Student: The target is a probable tail fiber assembly protein: MLEGNTMESERYAVIDAQGNVVNMILWDGISPCRPREGHRAIDASNEPYAMIGGRYEDGKFIPVPPPLPEPLPPEFLREQAMGEKRQRDAAARDAIALLEYVIELDMQQGGEAKKLRAWKKYRVLLNRADISAAPDIYWPTPPDEGV
The starting antibody Fv, numbered sequentially along each chain, is: VH: QVQLQESGPGLVKPSETLSLTCTVSGGSISSGNYYWGWIRQPPGKGLEWIGSIYTQWSPTYNPSLKSRVTISVDTSKNQFSLKMNSMTAADTAVYYCARQYLVLSPGRPGPEPGPFDYWGQGTLVTVSS VL: QSALTQPPSVSGAPGQRVAISCTGSSAIIKYIADVHWYQQLPRTAPKLLIYGNNKRPSGVPDRFSGSQSGTSASLVITGLQPEDEADYFCQSTLSGGRVSVFGTGTKVTVL

Structure prediction before any mutation:
Amino acid sequence: MLEGNTMESERYAVIDAQGNVVNMILWDGISPCRPREGHRAIDASNEPYAMIGGRYEDGKFIPVPPPLPEPLPPEFLREQAMGEKRQRDAAARDAIALLEYVIELDMQQGGEAKKLRAWKKYRVLLNRADISAAPDIYWPTPPDEGV
Amino acid sequence: QVQLQESGPGLVKPSETLSLTCTVSGGSISSGNYYWGWIRQPPGKGLEWIGSIYTQWSPTYNPSLKSRVTISVDTSKNQFSLKMNSMTAADTAVYYCARQYLVLSPGRPGPEPGPFDYWGQGTLVTVSS
Amino acid sequence: QSALTQPPSVSGAPGQRVAISCTGSSAIIKYIADVHWYQQLPRTAPKLLIYGNNKRPSGVPDRFSGSQSGTSASLVITGLQPEDEADYFCQSTLSGGRVSVFGTGTKVTVL
Repeated sequence: MLEGNTMESERYAVIDAQGNVVNMILWDGISPCRPREGHRAIDASNEPYAMIGGRYEDGKFIPVPPPLPEPLPPEFLREQAMGEKRQRDAAARDAIALLEYVIELDMQQGGEAKKLRAWKKYRVLLNRADISAAPDIYWPTPPDEGV
Repeated sequence: QVQLQESGPGLVKPSETLSLTCTVSGGSISSGNYYWGWIRQPPGKGLEWIGSIYTQWSPTYNPSLKSRVTISVDTSKNQFSLKMNSMTAADTAVYYCARQYLVLSPGRPGPEPGPFDYWGQGTLVTVSS
Repeated sequence: QSALTQPPSVSGAPGQRVAISCTGSSAIIKYIADVHWYQQLPRTAPKLLIYGNNKRPSGVPDRFSGSQSGTSASLVITGLQPEDEADYFCQSTLSGGRVSVFGTGTKVTVL
């Protein structure tokens, strides 16, 4: 019996007559399984290189580069970029508010005016960032990284 | 039972690089049956997926973090790691590593990531001067 | 910013039923895979509660159930217990793109 939170299943690679992996299936190893003519199913449960488009030769799955992920929807990328812009802007607002209080209350320890100007410049550059270029947006560098 | 444990510094200075390691015990990271992921949670806020890796191949990343994140695997130590450059105060969070169960769909070229079934306890990383 | 939206909070008295929605944005809805749910008790790591829209892992009480309809998924807790007071997150993956997305989270309060 599988204990705890388990969802493990047996992975099988479906191999054509030329050794190409043409499909990956879940199979218990017991239920009737009928690969297409000329194909066979090989247990691949612990085979990291078993994938569609791969090869099976001499009892081994051959390492191949994994397929590239499919492109993400442009609107999703824009949503993510807008969220990042808001997060960066909120951090800058908080940094500016604290520095302004320090200066207003004469509690400076040195460098606060320079830091305040740097954060304000950062917000200006951030506002100008081209969200339409998502995901390849050039974000300005926050002050503590570029100063 | 499979267990995951995060390790790394709890304090990082702004602009520096965070480096965290997840040690897996009770199972092999190289089995090929799972993705291995990093998720973070700022205090009092929600969960944010950072990225996941399938074996030693190219990881996938949250698009908003991709430019500064690297995930890697060390199979000899049964570990996977997170590096995140250019840390800011907004990156203060609890960082979790987690095992991500595979989903197989007919006709897809390879396995797809699914739910996260085992989690580490989390490690708080504070970004402060 | 999350592409999966949940209500910020729901509440109920012990024994009552509460439901939590998880709604995908128009940008992702046709790419979204099965929905999974996590319970996070205070100061603990999340725990998988429901996977594959409606399946319970071993050890999860049957008062927790999940469903999916159209653009939205739902987690239902019947017979609400004080120990159910926690944060709940949905999660899915953009199929083919291999990107995982967590919902915005819902705090359940037991009155």

Tutor: All structures and binding effects here are model predictions, and experiments might show otherwise.

Student: Would heavy S31→G with light Y31→F improve our starting hit?

Tutor: No, the prediction is a large setback. In the starting design, heavy S31 in CDR-H1 grazes target S45 and N46, while light Y31 in CDR-L1 rests on target P73. Both swaps remove a hydroxyl, but this candidate has no reliable pose to show which loss matters.

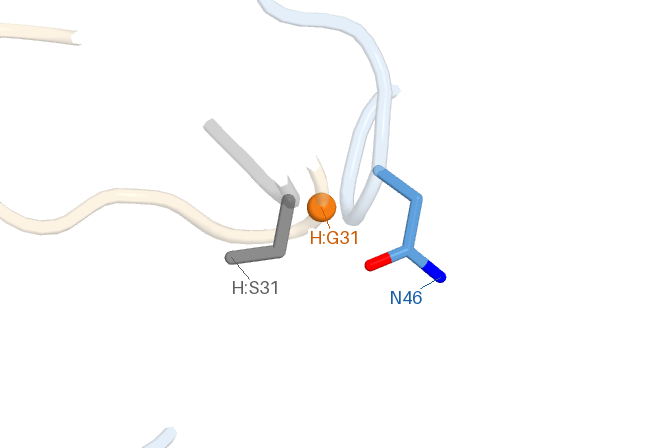
Heavy S31→G overlaid on the earlier pose near target N46, with the old side chain gray, the new orange and target residues blue. Throughout, dashed lines are the polar contacts of just the one model drawn; some don't hold up in repeat predictions, and the text doesn't count them.

Student: Do heavy Y54→W, heavy Y101→R and light L94→N give a gain of affinity?

Tutor: No, predicted affinity falls sharply. Heavy Y54 hydrogen-bonds to target R11, heavy Y101 to the backbone of target M7, and light L94 packs against target F76. Polar asparagine may suit that phenyl ring poorly, but the pose becomes too uncertain to tell.

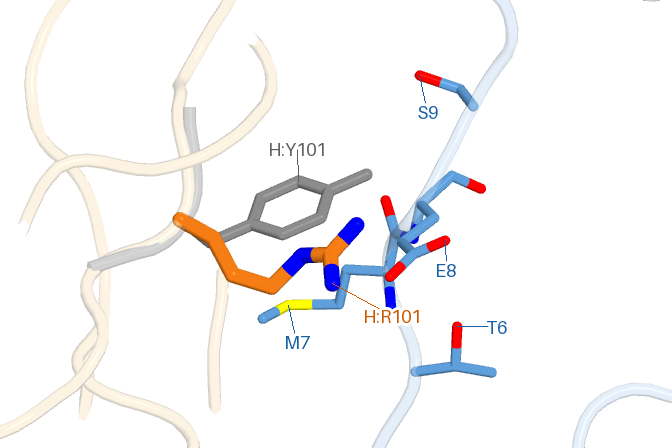
Heavy Y101→R overlaid on the earlier pose near target T6, M7, E8 and S9.

Student: Is heavy Y34→F with light G97→R harmful or helpful?

Tutor: Helpful, by the prediction, and this becomes the running best. Light G97 in CDR-L3 only skims the target. Arginine lies along target E70 and L72, forms a salt bridge with that glutamate and hydrogen-bonds to the backbone of target P71. Heavy position 34 merely loses a faint touch on target E8, so the arginine is the likelier cause, though it isn't isolated.

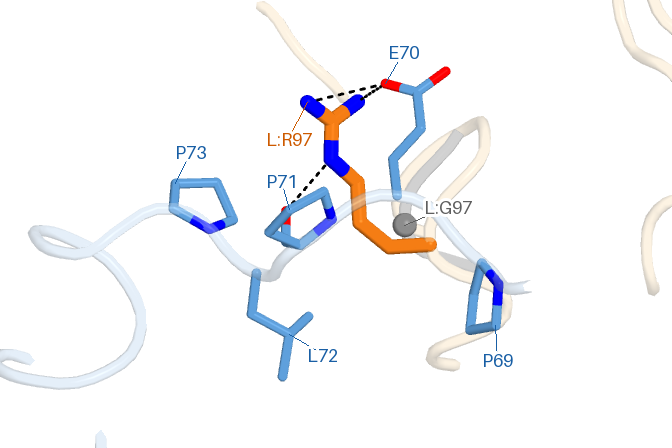
Light G97→R beside target P69 through P73.

Student: Rate heavy S31→T with light L94→A: helps, hurts, or neutral?

Tutor: It hurts predicted binding badly, leaving no dependable pose. Heavy S31 has no stable contact in the running best, whereas light L94 leans on target F76. Alanine's shorter reach could cost that packing, though the threonine may also contribute.

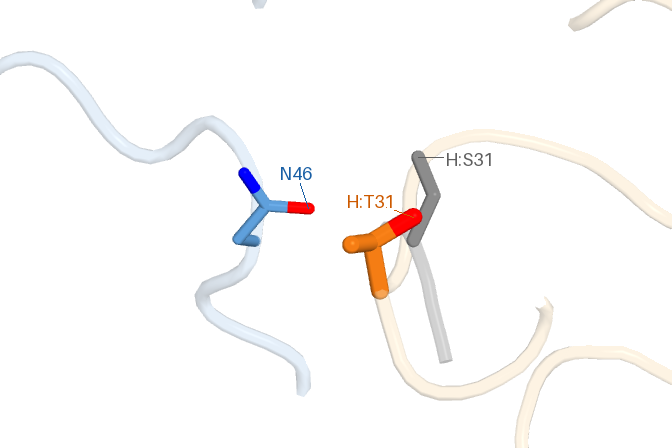
Heavy S31→T overlaid on the earlier pose near target N46.

Student: Would you expect heavy W57→E, L104→F and P109→R to help engagement?

Tutor: No, they should hinder it. Heavy W57 in CDR-H2 covers target M51 and P66, while glutamate keeps only the proline. In CDR-H3, heavy P109 packs on target P67 and makes a backbone hydrogen bond with target I52; arginine just brushes them. Heavy F104 retains leucine's contacts with target R11 and M24. Trading rings for charges beside nonpolar residues plausibly explains the decline.

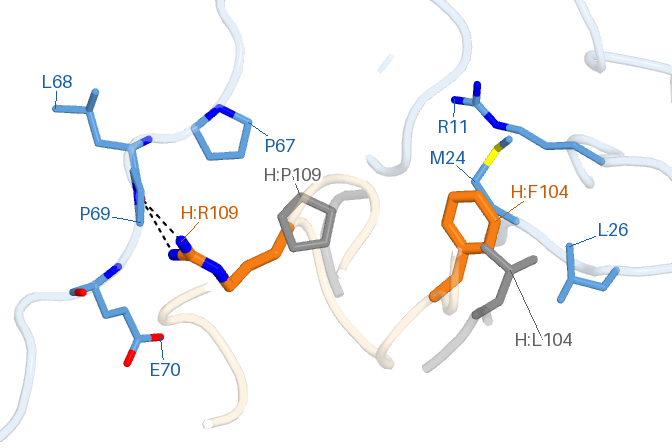
Heavy L104→F and P109→R near target R11, M24, L26 and P67 through E70.

Student: After heavy L104→R and light P57→A, how well does it bind?

Tutor: About as well as before, the model suggests, so the running best stays. Heavy R104 gives up leucine's packing on target R11 and only grazes target M24. Light position 57 in CDR-L2 goes from no stable contact to a glancing one with target M1. The leucine's packing seems dispensable in this pose.

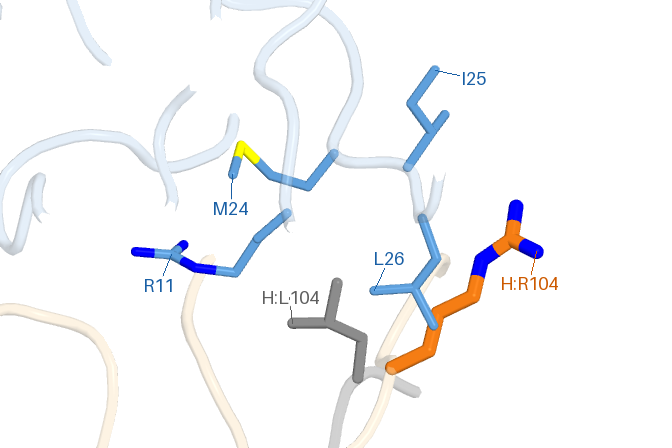
Heavy L104→R near target R11, M24, I25 and L26.

Student: Would heavy Y101→E, L102→V and P111→R improve on the running best?

Tutor: Yes, a predicted improvement, and all three CDR-H3 swaps carry forward. Heavy P111 has no lasting contact, but arginine packs along target P48, Y49, V64 and P66 and hydrogen-bonds to the backbone of target P48, V64 and P65. Proline-rich loops offer carbonyls but few donors, which may suit arginine.

Heavy E101 loses tyrosine's hold on target M7, and heavy V102 loses leucine's faint touch on target R11. The pose also shifts, bringing heavy Y54 onto target Y49 and breaking heavy R108's salt bridge with target E70, so the credit can't be assigned cleanly.

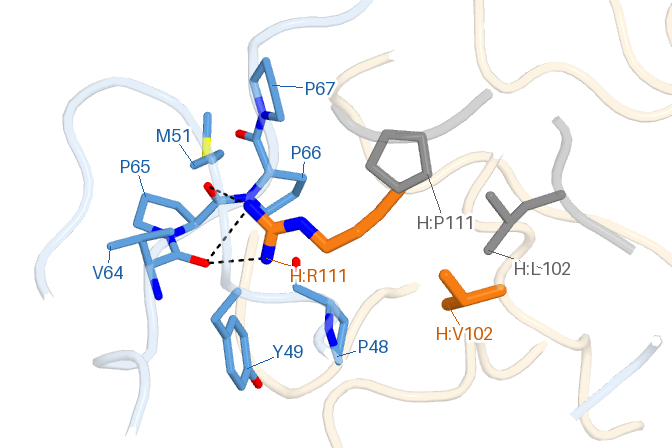
Heavy P111→R and L102→V near target P48, Y49, M51 and V64 through P67.

Student: Do heavy S105→E, light R97→Y and light V99→T raise affinity?

Tutor: No, computed affinity is essentially unchanged, and none is kept. Light Y97 gives up arginine's salt bridge and hydrogen bond but lies across target E70 through P73, so packing may compensate. Light T99 meets target L72 and F76 just as valine does. Heavy E105 loses serine's slight contact with target R11.

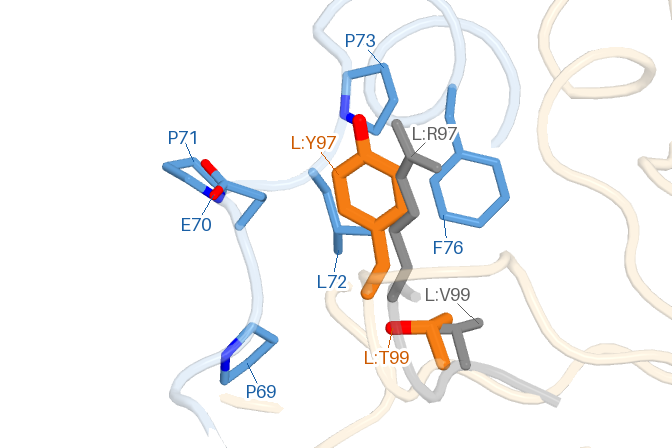
Light R97→Y and V99→T near target P69 through P73 and F76.

Student: Is heavy P106→T with light R98→Y harmful or helpful?

Tutor: Apparently helpful in the model, giving a new running best. Heavy P106 packs only on target L26, while threonine spreads along the strand to target M24 and I25. Light Y98 preserves arginine's packing on target P66 and P69 and its hydrogen bond to the backbone of target P67, and now packs against that proline too. Aromatic rings sit well on prolines, so either swap could contribute. Heavy S105 also gains a backbone hydrogen bond to target R11, while light R97 loses its salt bridge.

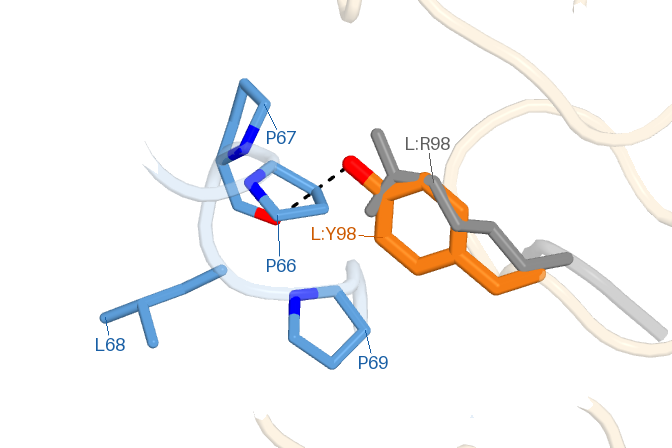
Light R98→Y beside target P66 through P69.

Student: How would you rate heavy S105→I, T106→G and R111→P?

Tutor: They hurt predicted binding. Heavy I105 loses the backbone bond to target R11, and heavy G106 has no side chain to cover target M24 through L26. Heavy P111 touches target P66 but cannot donate arginine's hydrogen bonds to target P48 and V64. Any of these losses could be responsible.

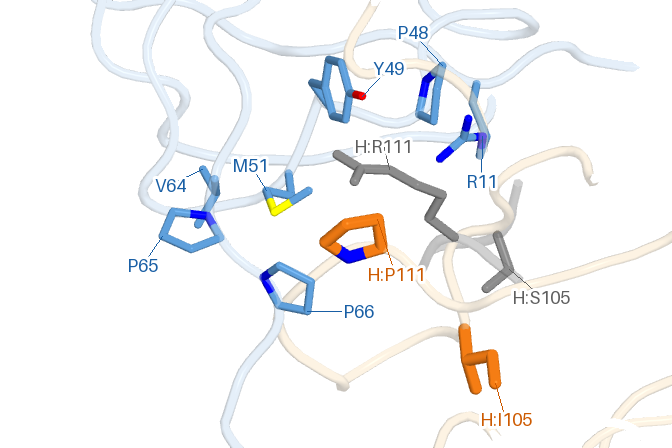
Heavy R111→P and S105→I near target R11, P48, Y49, M51 and V64 through P66.

Student: Should heavy Y54→L, heavy R111→F and light L94→F help engagement?

Tutor: No, they are expected to hinder it severely. The pose shifts, and heavy L54 meets target M51 instead of tyrosine's partners, target Y49 and P66. Heavy F111 packs on target M51, I52 and P66 without arginine's hydrogen bonds. Light F94 adds target L72 and P73 to the existing F76 contact. New nonpolar contacts seem not to make up for the lost ones.

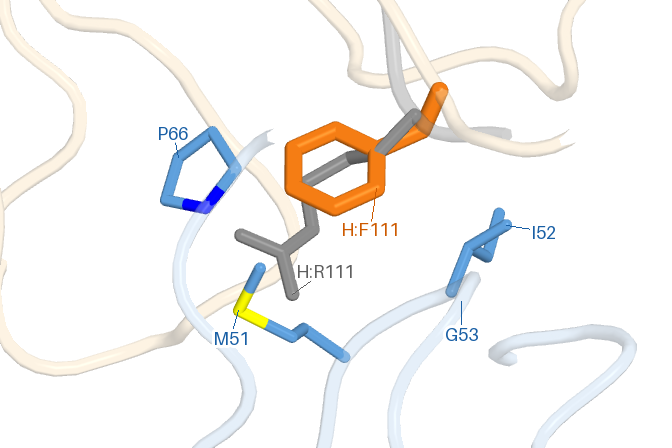
Heavy R111→F near target M51, I52, G53 and P66, with the old binder overlaid on the new pose.

Student: How well does it bind after heavy Y54→T, light Y31→E and light V99→I?

Tutor: Probably far less well, with no trustworthy predicted pose. Threonine removes the heavy Y54 ring from target Y49 and P66. Light Y31 rests on target P73 and by now hydrogen-bonds to target E75, which could repel a glutamate. Light I99 adds bulk where valine meets target L72 and F76. These causes can't be separated.

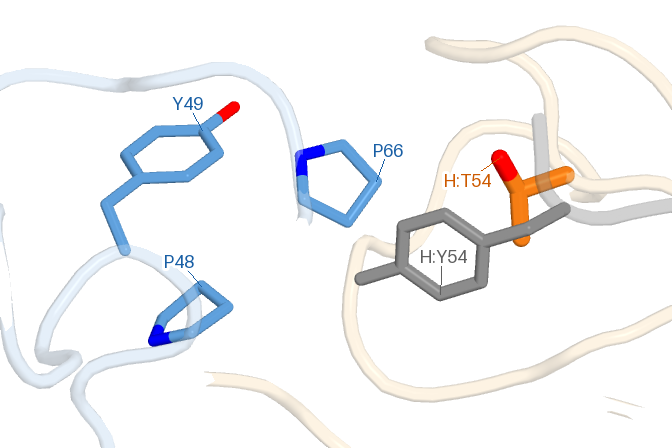
Heavy Y54→T near target P48, Y49 and P66.

Student: Would heavy S31→I with N33→A improve our hit?

Tutor: No, it's a predicted setback. Heavy S31 grazes target Y49, and heavy N33 grazes target N46 and P48. Their replacements make similarly faint contacts, both near target R11, which explains little. However, the pose shifts and heavy Y54 and W57 both leave target Y49, so the effect may be indirect.

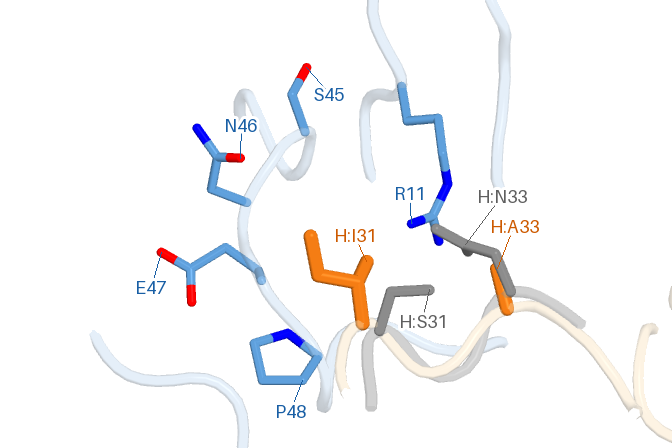
Heavy S31→I and N33→A near target R11 and S45 through P48, with the old binder overlaid on the new pose.

Student: Do light Y31→V and Y98→I give a gain of affinity?

Tutor: No, modelled affinity drops steeply. Light V31 scarcely reaches target P73 and loses the hydrogen bond to target E75. Light I98 keeps target P69 but loses target P66 and P67, including the hydrogen bond. Short, branched side chains seem to lack the reach and polar tip these sites use.

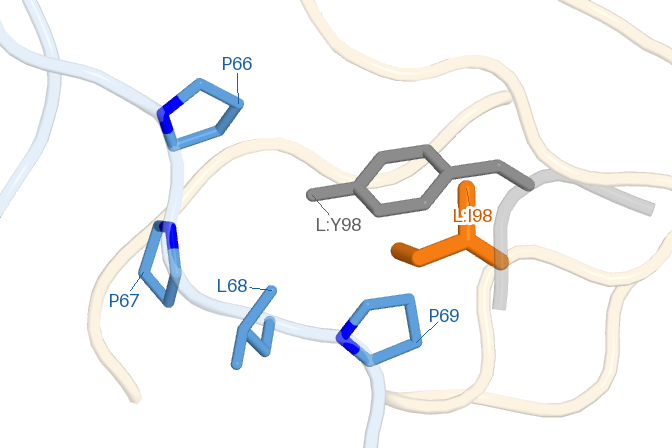
Light Y98→I beside target P66 through P69.

Student: Is heavy Y54→W with R111→Y harmful or helpful?

Tutor: Harmful, according to the prediction. Heavy W54 still packs on target Y49 and P66. Heavy Y111 lies against target P48 and M51 but loses arginine's bonds to the target backbone, and the pose shifts. That points toward position 111, although the tryptophan isn't cleared.

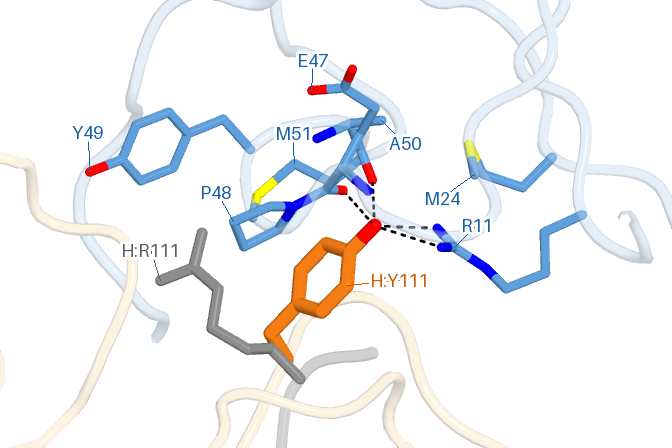
Heavy R111→Y near target R11, M24 and E47 through M51.

Student: Which design comes out best overall?

Tutor: The one carrying heavy Y34→F, Y101→E, L102→V, P106→T and P111→R with light G97→R and R98→Y. It is predicted to bind far better than the start, with a confidently modelled interface: VH: QVQLQESGPGLVKPSETLSLTCTVSGGSISSGNFYWGWIRQPPGKGLEWIGSIYTQWSPTYNPSLKSRVTISVDTSKNQFSLKMNSMTAADTAVYYCARQEVVLSTGRPGREPGPFDYWGQGTLVTVSS VL: QSALTQPPSVSGAPGQRVAISCTGSSAIIKYIADVHWYQQLPRTAPKLLIYGNNKRPSGVPDRFSGSQSGTSASLVITGLQPEDEADYFCQSTLSGRYVSVFGTGTKVTVL

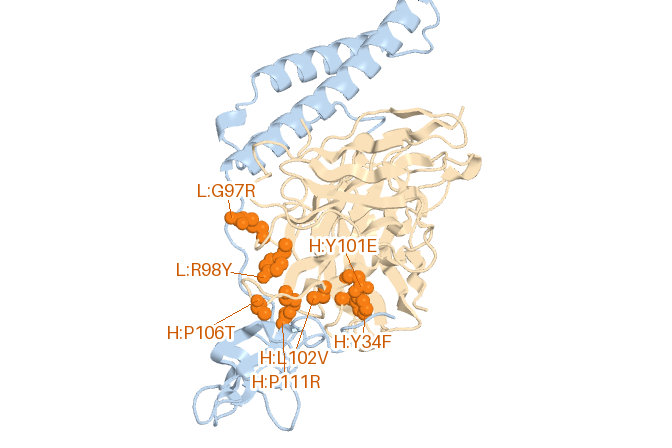
The final complex, with the target pale blue, the binder pale orange and side chains that differ from the start as orange spheres.

Student: What does this target want from a binder?

Tutor: The predictions favor aromatic rings against its prolines and hydrogen-bond donors for its exposed backbone. Heavy Y54 and W57 cover target Y49 and P66, light Y98 follows target P66 to P69, and light Y31 spans target P73 and E75. Heavy R111 bonds to the backbone of target P48 and V64.

Modest side chains suit the nonpolar patches: heavy T106 on target M24 through L26, and light I28, L94, V99 and V101 around target F76. Light position 97 seems to need a large side chain more than a charge, since its salt bridge comes and goes without tracking the outcome.

The predictions discourage shrinking those aromatics, replacing heavy R111 with a ring, or changing heavy S31 or light L94. Because swaps always come in groups, these warnings apply most firmly to the combinations tried.